# Substitutions in a minibinder against an Enterobacterales histidine phosphatase family protein

A phenylalanine on one of the target's helices formed the landmark of the binding site, a hydrophobic surface bordered by arginines. The target was a histidine phosphatase family protein from Enterobacterales, and the binder was a helical miniprotein of 65 residues. All structures and binding outcomes described here were computed, with no affinity measurement to support them.

Target sequence: MKIILIRHGKPNVNITKKLSSDEMVLWIDNYDKSEVSENPPSYLSTNISIGKSFVIASSLPRTLTSLKMMGIKPDITDPIFSEAQLPAFNHSWLRLSPMVYVFLFRILWFLGFSKNVESYYSATLRSKLAATRLVSFAQKAPSVSLMGHGIMNRMIGSRLERKGFRKTKTLGKSYWGLTIYEKD

Starting binder sequence: SKEEKRKRKFAKAAIPFLKVLKKILKKLVDAIGDSKDKTLKKAKKLLKFLIFVVEIFIDNFPDLL

Predicted complex (target, then binder):
């Protein structure tokens, strides 16, 4: 069984312009609507045959448009593979870049502060269900590819390792980064 | 560009710190080894969780989304 986890490409958003906490709430919503228009790296076309696998995407625009830039239509889309939502915490005294806000809000999220979004604990349960679903497809197809997200893909990968999969290949690290999991 | 320079400034501070922290946490896990002490087993679990989180931050920088 072969499962390939791919992170989406770079979305068309500004991550450095300093914002108030209220503006950051709007920025998070804009990020969730954002698209990818950059070309994928060559290893996604020359070294790995993603187009010949069973292709799954999350339901978010950045994963769907990443596949579009690869010239691939997903076989299915499923929100179970969506990124862990980012909580926003309001304050009135600092203006920070989105890059800094996301860094800080993710620390709080891992510590258990989720406000009105999915908690870290709930995301771990979802990652277990997502991993089980990927394995069910990998029993029926030679290889399965997920165009997904950085945090959820890492959590799914951890669950795949607990199911006896081993990491056989890693290419890239940031946007477009991929990891191949295999089980005999 | 001005955006790329600001991104590099934050990365120059955050990424080296996270890599040093990861290295220290791994050394602490190795020092505990396969201890049967209940307190050390719990500490090892916590350290492994912290390593997992630090790796996510390093690998998905800059936007963690």
């Amino acid at each position: 069984m072969k499962i390939i986890l791919i992170r989406h490409g770079k979305p068309n958003v500004n991550i450095t312009k300093k914002l108030s906490s209220d503006e950051m709430v709007l920025w998070i919503d804009n990020y969730d609507k954002s698209e990818v228009s950059e070309n994928p790296p060559s290893y996604l076309s020359t070294n790995i045959s993603i187009g010949k696998s069973f292709v799954i995407a999350s339901s978010l625009p950045r994963t769907l448009t990443s596949l579009k830039m690869m010239g691939i239509k997903p076989d299915i889309t499923d929100p179970i593979f969506s990124e862990a939502q980012l909580p926003a915490f309001n304050h009135s005294w600092l203006r920070l870049s989105p890059m800094v806000y996301v860094f800080l809000f993710r620390i709080l999220w891992f510590l258990g502060f989720s406000k009105n979004v999915e908690s870290y604990y709930s995301a771990t349960l979802r990652s277990k269900l997502a991993a089980t679903r990927l394995v069910s497809f990998a029993q029926k197809a030679p290889s399965v590819s997920l165009m997904g997200h950085g945090i959820m893909n890492r959590m799914i990968g951890s669950r795949l390792e607990r199911k006896g999969f081993r990491k056989t290949k890693t290419l890239g690290k940031s946007y477009w980064g991929l990891t191949i999991y295999e089980k005999d | 560009s001005k955006e790329e320079k600001r991104k590099r400034k934050f990365a120059k501070a955050a990424i080296p710190f996270l890599k040093v922290l990861k290295k220290i946490l791994k050394k602490l896990v190795d020092a505990i080894g396969d201890s049967k002490d209940k307190t050390l087993k719990k500490a090892k679990k916590l350290l492994k969780f912290l390593i997992f989180v630090v790796e996510i931050f390093i690998d998905n920088f800059p936007d963690l989304l």

In the starting model, that phenylalanine, target F110, lay against V53, I56 and F57 of the binder's second helix, while the first helix reached target K10, I15, T16 and M99. Each round tested one substitution in the parent, meaning the best design up to that point.

## The second helix and the neighbouring target loops

In round 1, P62K was predicted to be severely damaging. Binder P62, late in the second helix, had rested against target I15 and M99, whereas the lysine variant could not be placed on the target with confidence. A long, positively charged side chain may have been a poor match for those nonpolar neighbours.

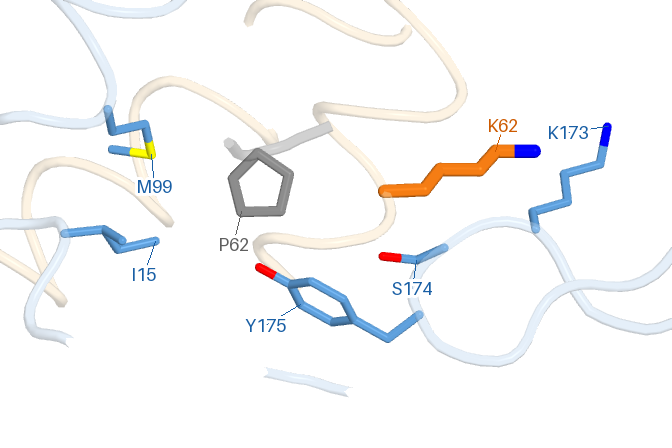
P62K laid onto the parent's pose near target I15, M99 and Y175, with the old side chain in gray, the new one in orange and target residues in blue. The close-ups each come from a single predicted structure, whose polar contacts are dashed; the discussion ignores those that don't recur across predictions.

Round 2 tested I56V, which was expected to hurt binding greatly. Binder I56 had lain against target F110 and R154, and no reliable arrangement of the complex emerged with valine. Valine is only one carbon smaller, so the starting interface may have depended on close filling of this space. The starting design remained the parent.

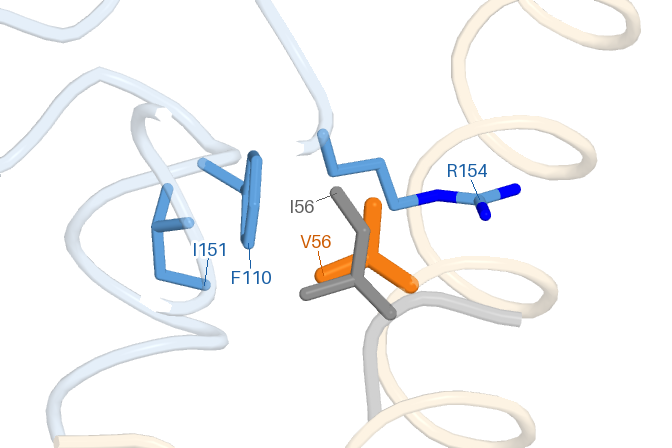
I56V beside target F110, I151 and R154.

K7Q, in round 3, was predicted to boost binding. On the first helix, binder K7 had touched target I15 and M99 but had also held its positive charge near target K10. Glutamine kept the I15 contact without the charge, and binder D63 gained a backbone hydrogen bond to target R7. Relief of repulsion was a likely explanation, and K7Q was carried forward.

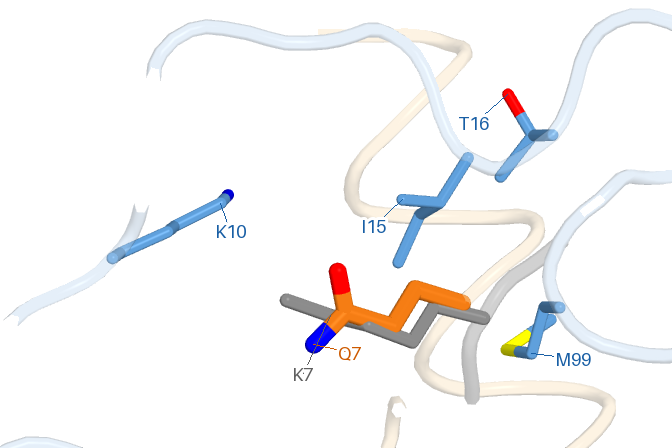
K7Q with target K10, I15, T16 and M99.

In round 4, N60M was predicted to be tolerated, with no clear gain. Binder N60, in the second helix, had hydrogen-bonded to target R7, and methionine exchanged that bonding for nonpolar contact with target I151 while staying beside G150. On the first helix, E4 gained a salt bridge to target K10, but binder R8 approached the same lysine and binder F10 left target M99, V100 and F103. These changes may have offset one another, and the parent was retained.

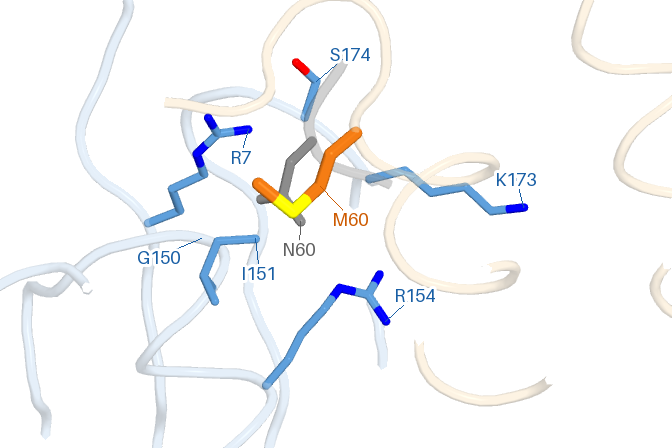
N60M among target R7, G150, I151 and R154.

Round 5 applied I56V to the K7Q parent, where it was predicted to diminish binding. Isoleucine and valine both touched target F110, I151 and R154, so the contacts alone did not explain the loss, although looser packing was plausible. Isoleucine was kept.

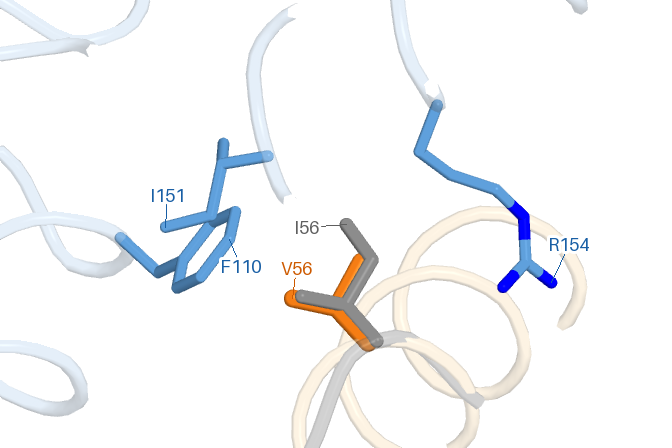
I56V in the K7Q parent, with target F110, I151 and R154.

The round 6 substitution, P62N, was predicted to be advantageous. Proline had contacted target I15, M99 and Y175; asparagine instead lay against target K173 and hydrogen-bonded to its backbone, and the binder shifted on the target. Binder F52 gained contact with target F110, binder D59 formed a salt bridge with target R154, and binder Q7 bonded to the backbone of target T16. Binder F10 lost its contact with target M99, V100 and F103.

A short amide is well suited to bonding with a loop backbone, which may distinguish it from the lysine tried earlier, but the benefit could also have come from the wider rearrangement. The K7Q/P62N design became the parent.

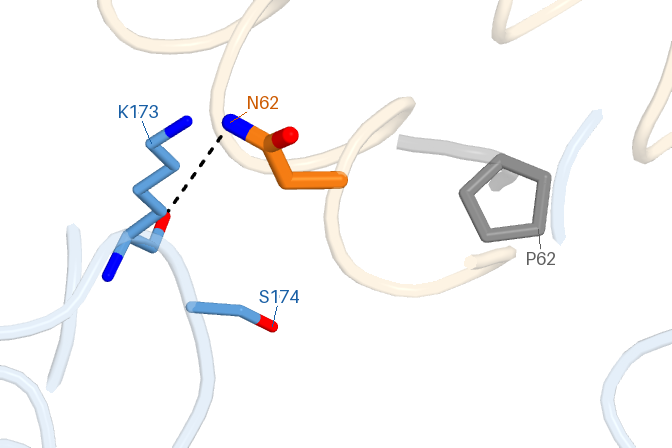
P62N near target K173 and S174, with the previous binder laid onto the new pose.

## The surface around target F110, I151 and R154

In round 7, I56V was predicted to be neutral. In the shifted pose, binder I56 touched only target I151, while valine touched both I151 and F110. The substitution was not adopted, but its contrast with rounds 2 and 5 suggested that the new pose relied less on isoleucine's extra carbon.

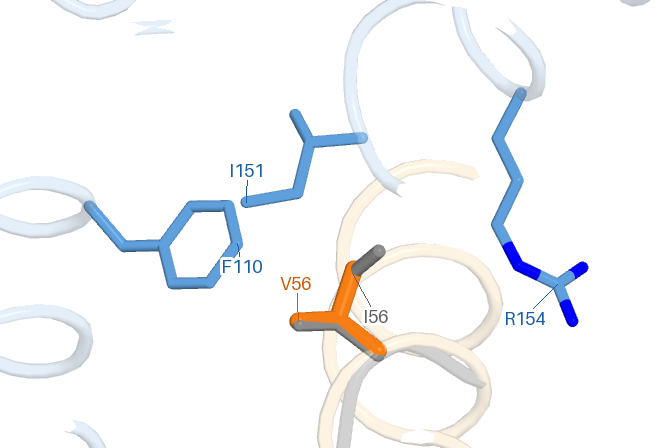
I56V in the K7Q/P62N parent, with target F110, I151 and R154.

I56F, tested in round 8, was expected to hurt binding severely. The ring retained isoleucine's contact with target I151 and also reached target R106 and F110. Touching more residues need not mean fitting better, and a rigid aromatic group probably crowded this part of the interface.

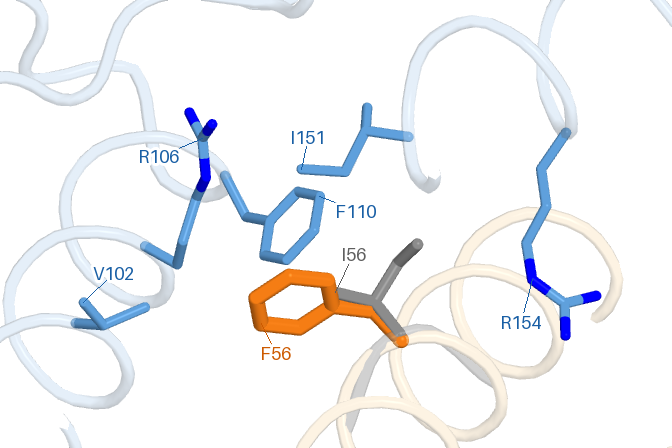
I56F amid target V102, R106, F110, I151 and R154.

Round 9 introduced I56M, which was predicted to be damaging, though less so than phenylalanine. Methionine likewise extended beyond target I151 to R106 and F110, and its flexibility may have eased the crowding without removing it. The parent kept I56.

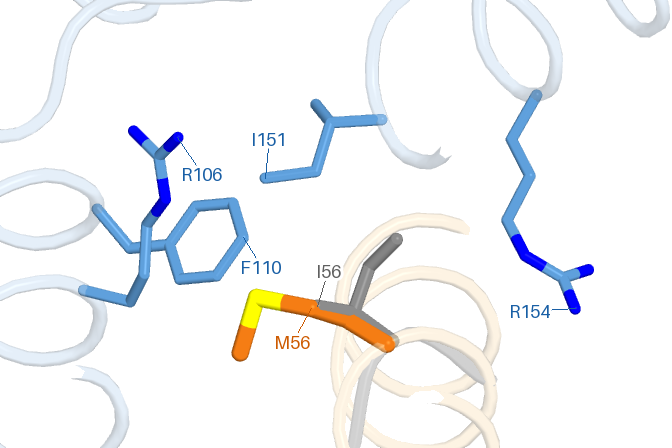
I56M with target R106, F110, I151 and R154.

In round 10, F52E was predicted to diminish binding sharply. Binder F52 had spanned target F110, Y120, R154 and M155, and the glutamate variant had no dependable bound model. Although glutamate could in principle have paired with R154, losing the ring and placing a charge on a largely nonpolar patch probably cost far more. F52 was retained.

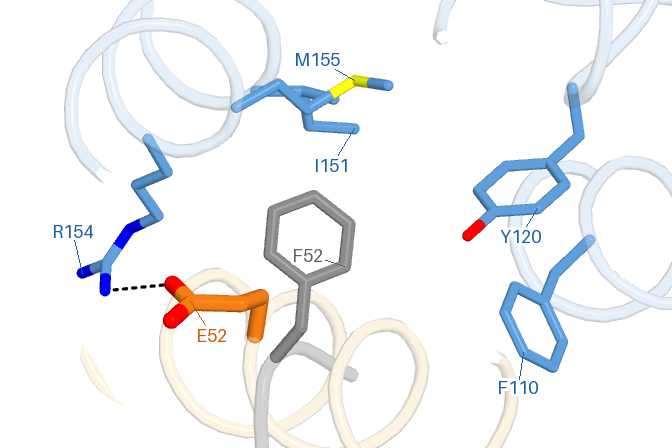
F52E facing target F110, Y120, I151, R154 and M155.

E55D, in round 11, was predicted to be tolerated without benefit. From the second helix, both acids touched target R154 and formed a salt bridge with it. The flexible arginine apparently accommodated either length, and the parent stayed unchanged.

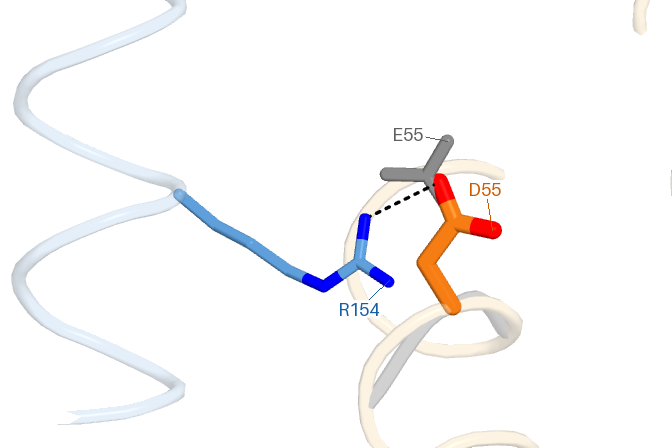
E55D next to target R154.

## The target helix from M99 to F110

Round 12 tested N60M in the K7Q/P62N parent, and here it was expected to help. Binder N60 now touched only target M99 and no longer bonded to target R7. Methionine reached target V102 and F103, hydrophobic partners suited to its side chain. Binder E3 and F52 also gained contact with target T16 and I151, respectively, while binder Q7 moved its hydrogen bond from target T16 to S97 and binder N62 lost its bond to target K173.

Unlike in round 4, replacing the asparagine cost no interface hydrogen bond at position 60 itself, which may explain the different outcome. N60M joined the parent.

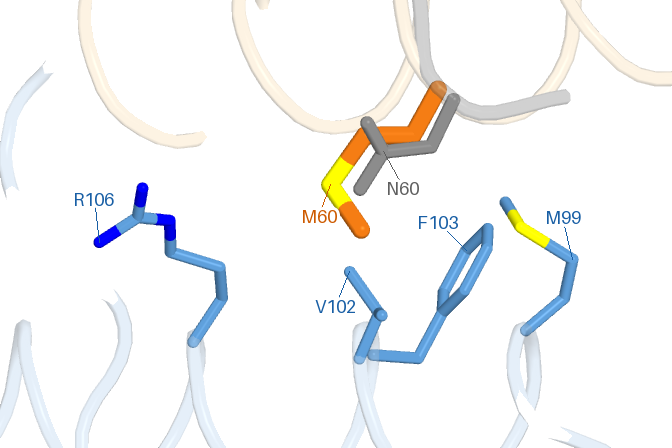
N60M in the K7Q/P62N parent, with target M99, V102, F103 and R106.

In round 13, V53L was predicted to be damaging. Both side chains met target F110, but with leucine, binder F52 lost target Y120, binder E3 lost target T16, and binder Q7 switched from target S97 back to T16. The larger residue may have nudged the binder out of its seating, and it was not kept.

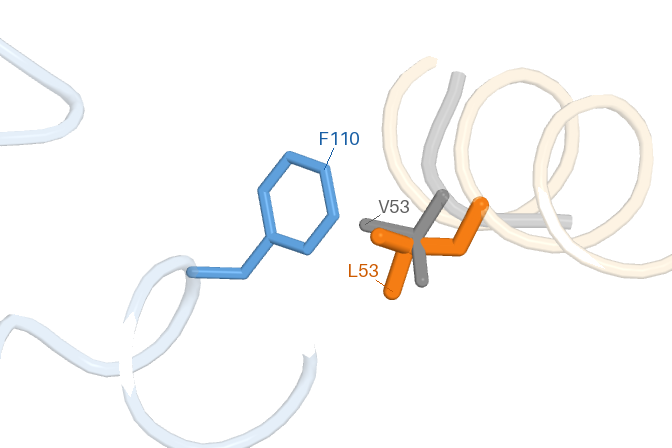
V53L against target F110.

The round 14 substitution, I56T, was expected to make little difference. Threonine preserved isoleucine's contacts with target F110 and I151 and added a hydrogen bond to target R154, which also gained a backbone hydrogen bond with binder F52. These polar interactions may have compensated for the smaller hydrophobic surface. The parent was retained.

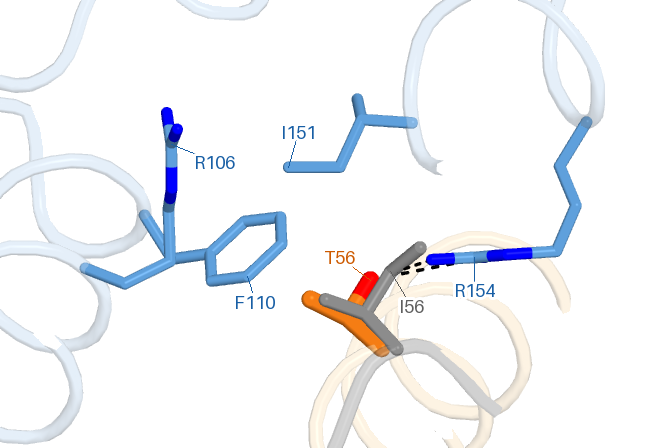
I56T with target R106, F110, I151 and R154.

V53Y, in round 15, was predicted to diminish binding greatly. Tyrosine touched target F110 as valine had, but binder F52 lost target I151 and the first helix's contacts changed as they had with leucine. The penalty grew with side-chain size, suggesting little spare room against F110, and valine stayed.

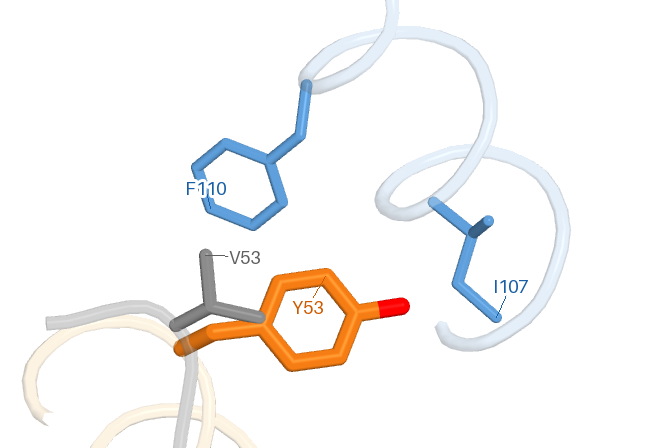
V53Y beside target I107 and F110.

In round 16, F61V was expected to hurt. Binder F61 had leaned on target F103, whereas valine made no consistent contact with the target. Binder N62 regained its bond to target K173, but binder Q7, F52 and F57 lost target S97, I151 and R106, respectively. Valine was probably too short to reach F103, and the substitution was dropped.

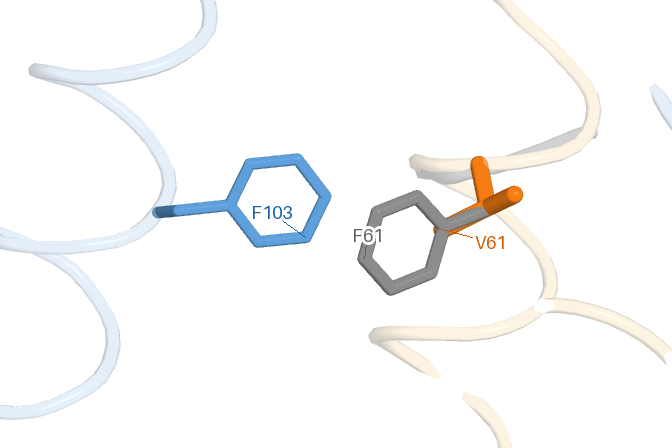
F61V near target F103.

## The interface as a whole

The best design of the series carried K7Q, N60M and P62N, and was predicted, with a confidently modelled interface, to bind far better than the starting design.

Final binder sequence: SKEEKRQRKFAKAAIPFLKVLKKILKKLVDAIGDSKDKTLKKAKKLLKFLIFVVEIFIDMFNDLL

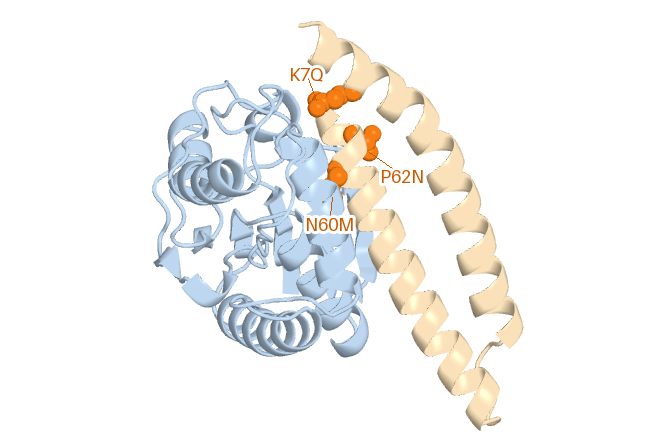
The whole final complex, with the target in pale blue, the binder in pale orange and the side chains introduced by K7Q, N60M and P62N as orange spheres.

The predictions favored a binder whose second helix presented a hydrophobic face with large and small side chains in particular places. Phenylalanine was preferred at binder position 52, across target F110, Y120 and M155, and at position 61, against target F103. Binder F49 and F57 extended this face but were never varied. Positions 53 and 56 favored compact, β-branched residues: valine at 53 and isoleucine at 56, where valine or threonine was tolerated in the shifted pose. Methionine at 60 was favored only in that pose, where it reached target V102 and F103.

Around this core, the predictions favored neutral glutamine over lysine at binder position 7 and asparagine at 62, and accepted either acid at 55 opposite target R154. Binder D59 and D63, also untested, paired with target R154 and R7. The predictions argued against lysine at 7 or 62, an acid at 52, added bulk at 53 or 56, and a short side chain at 61.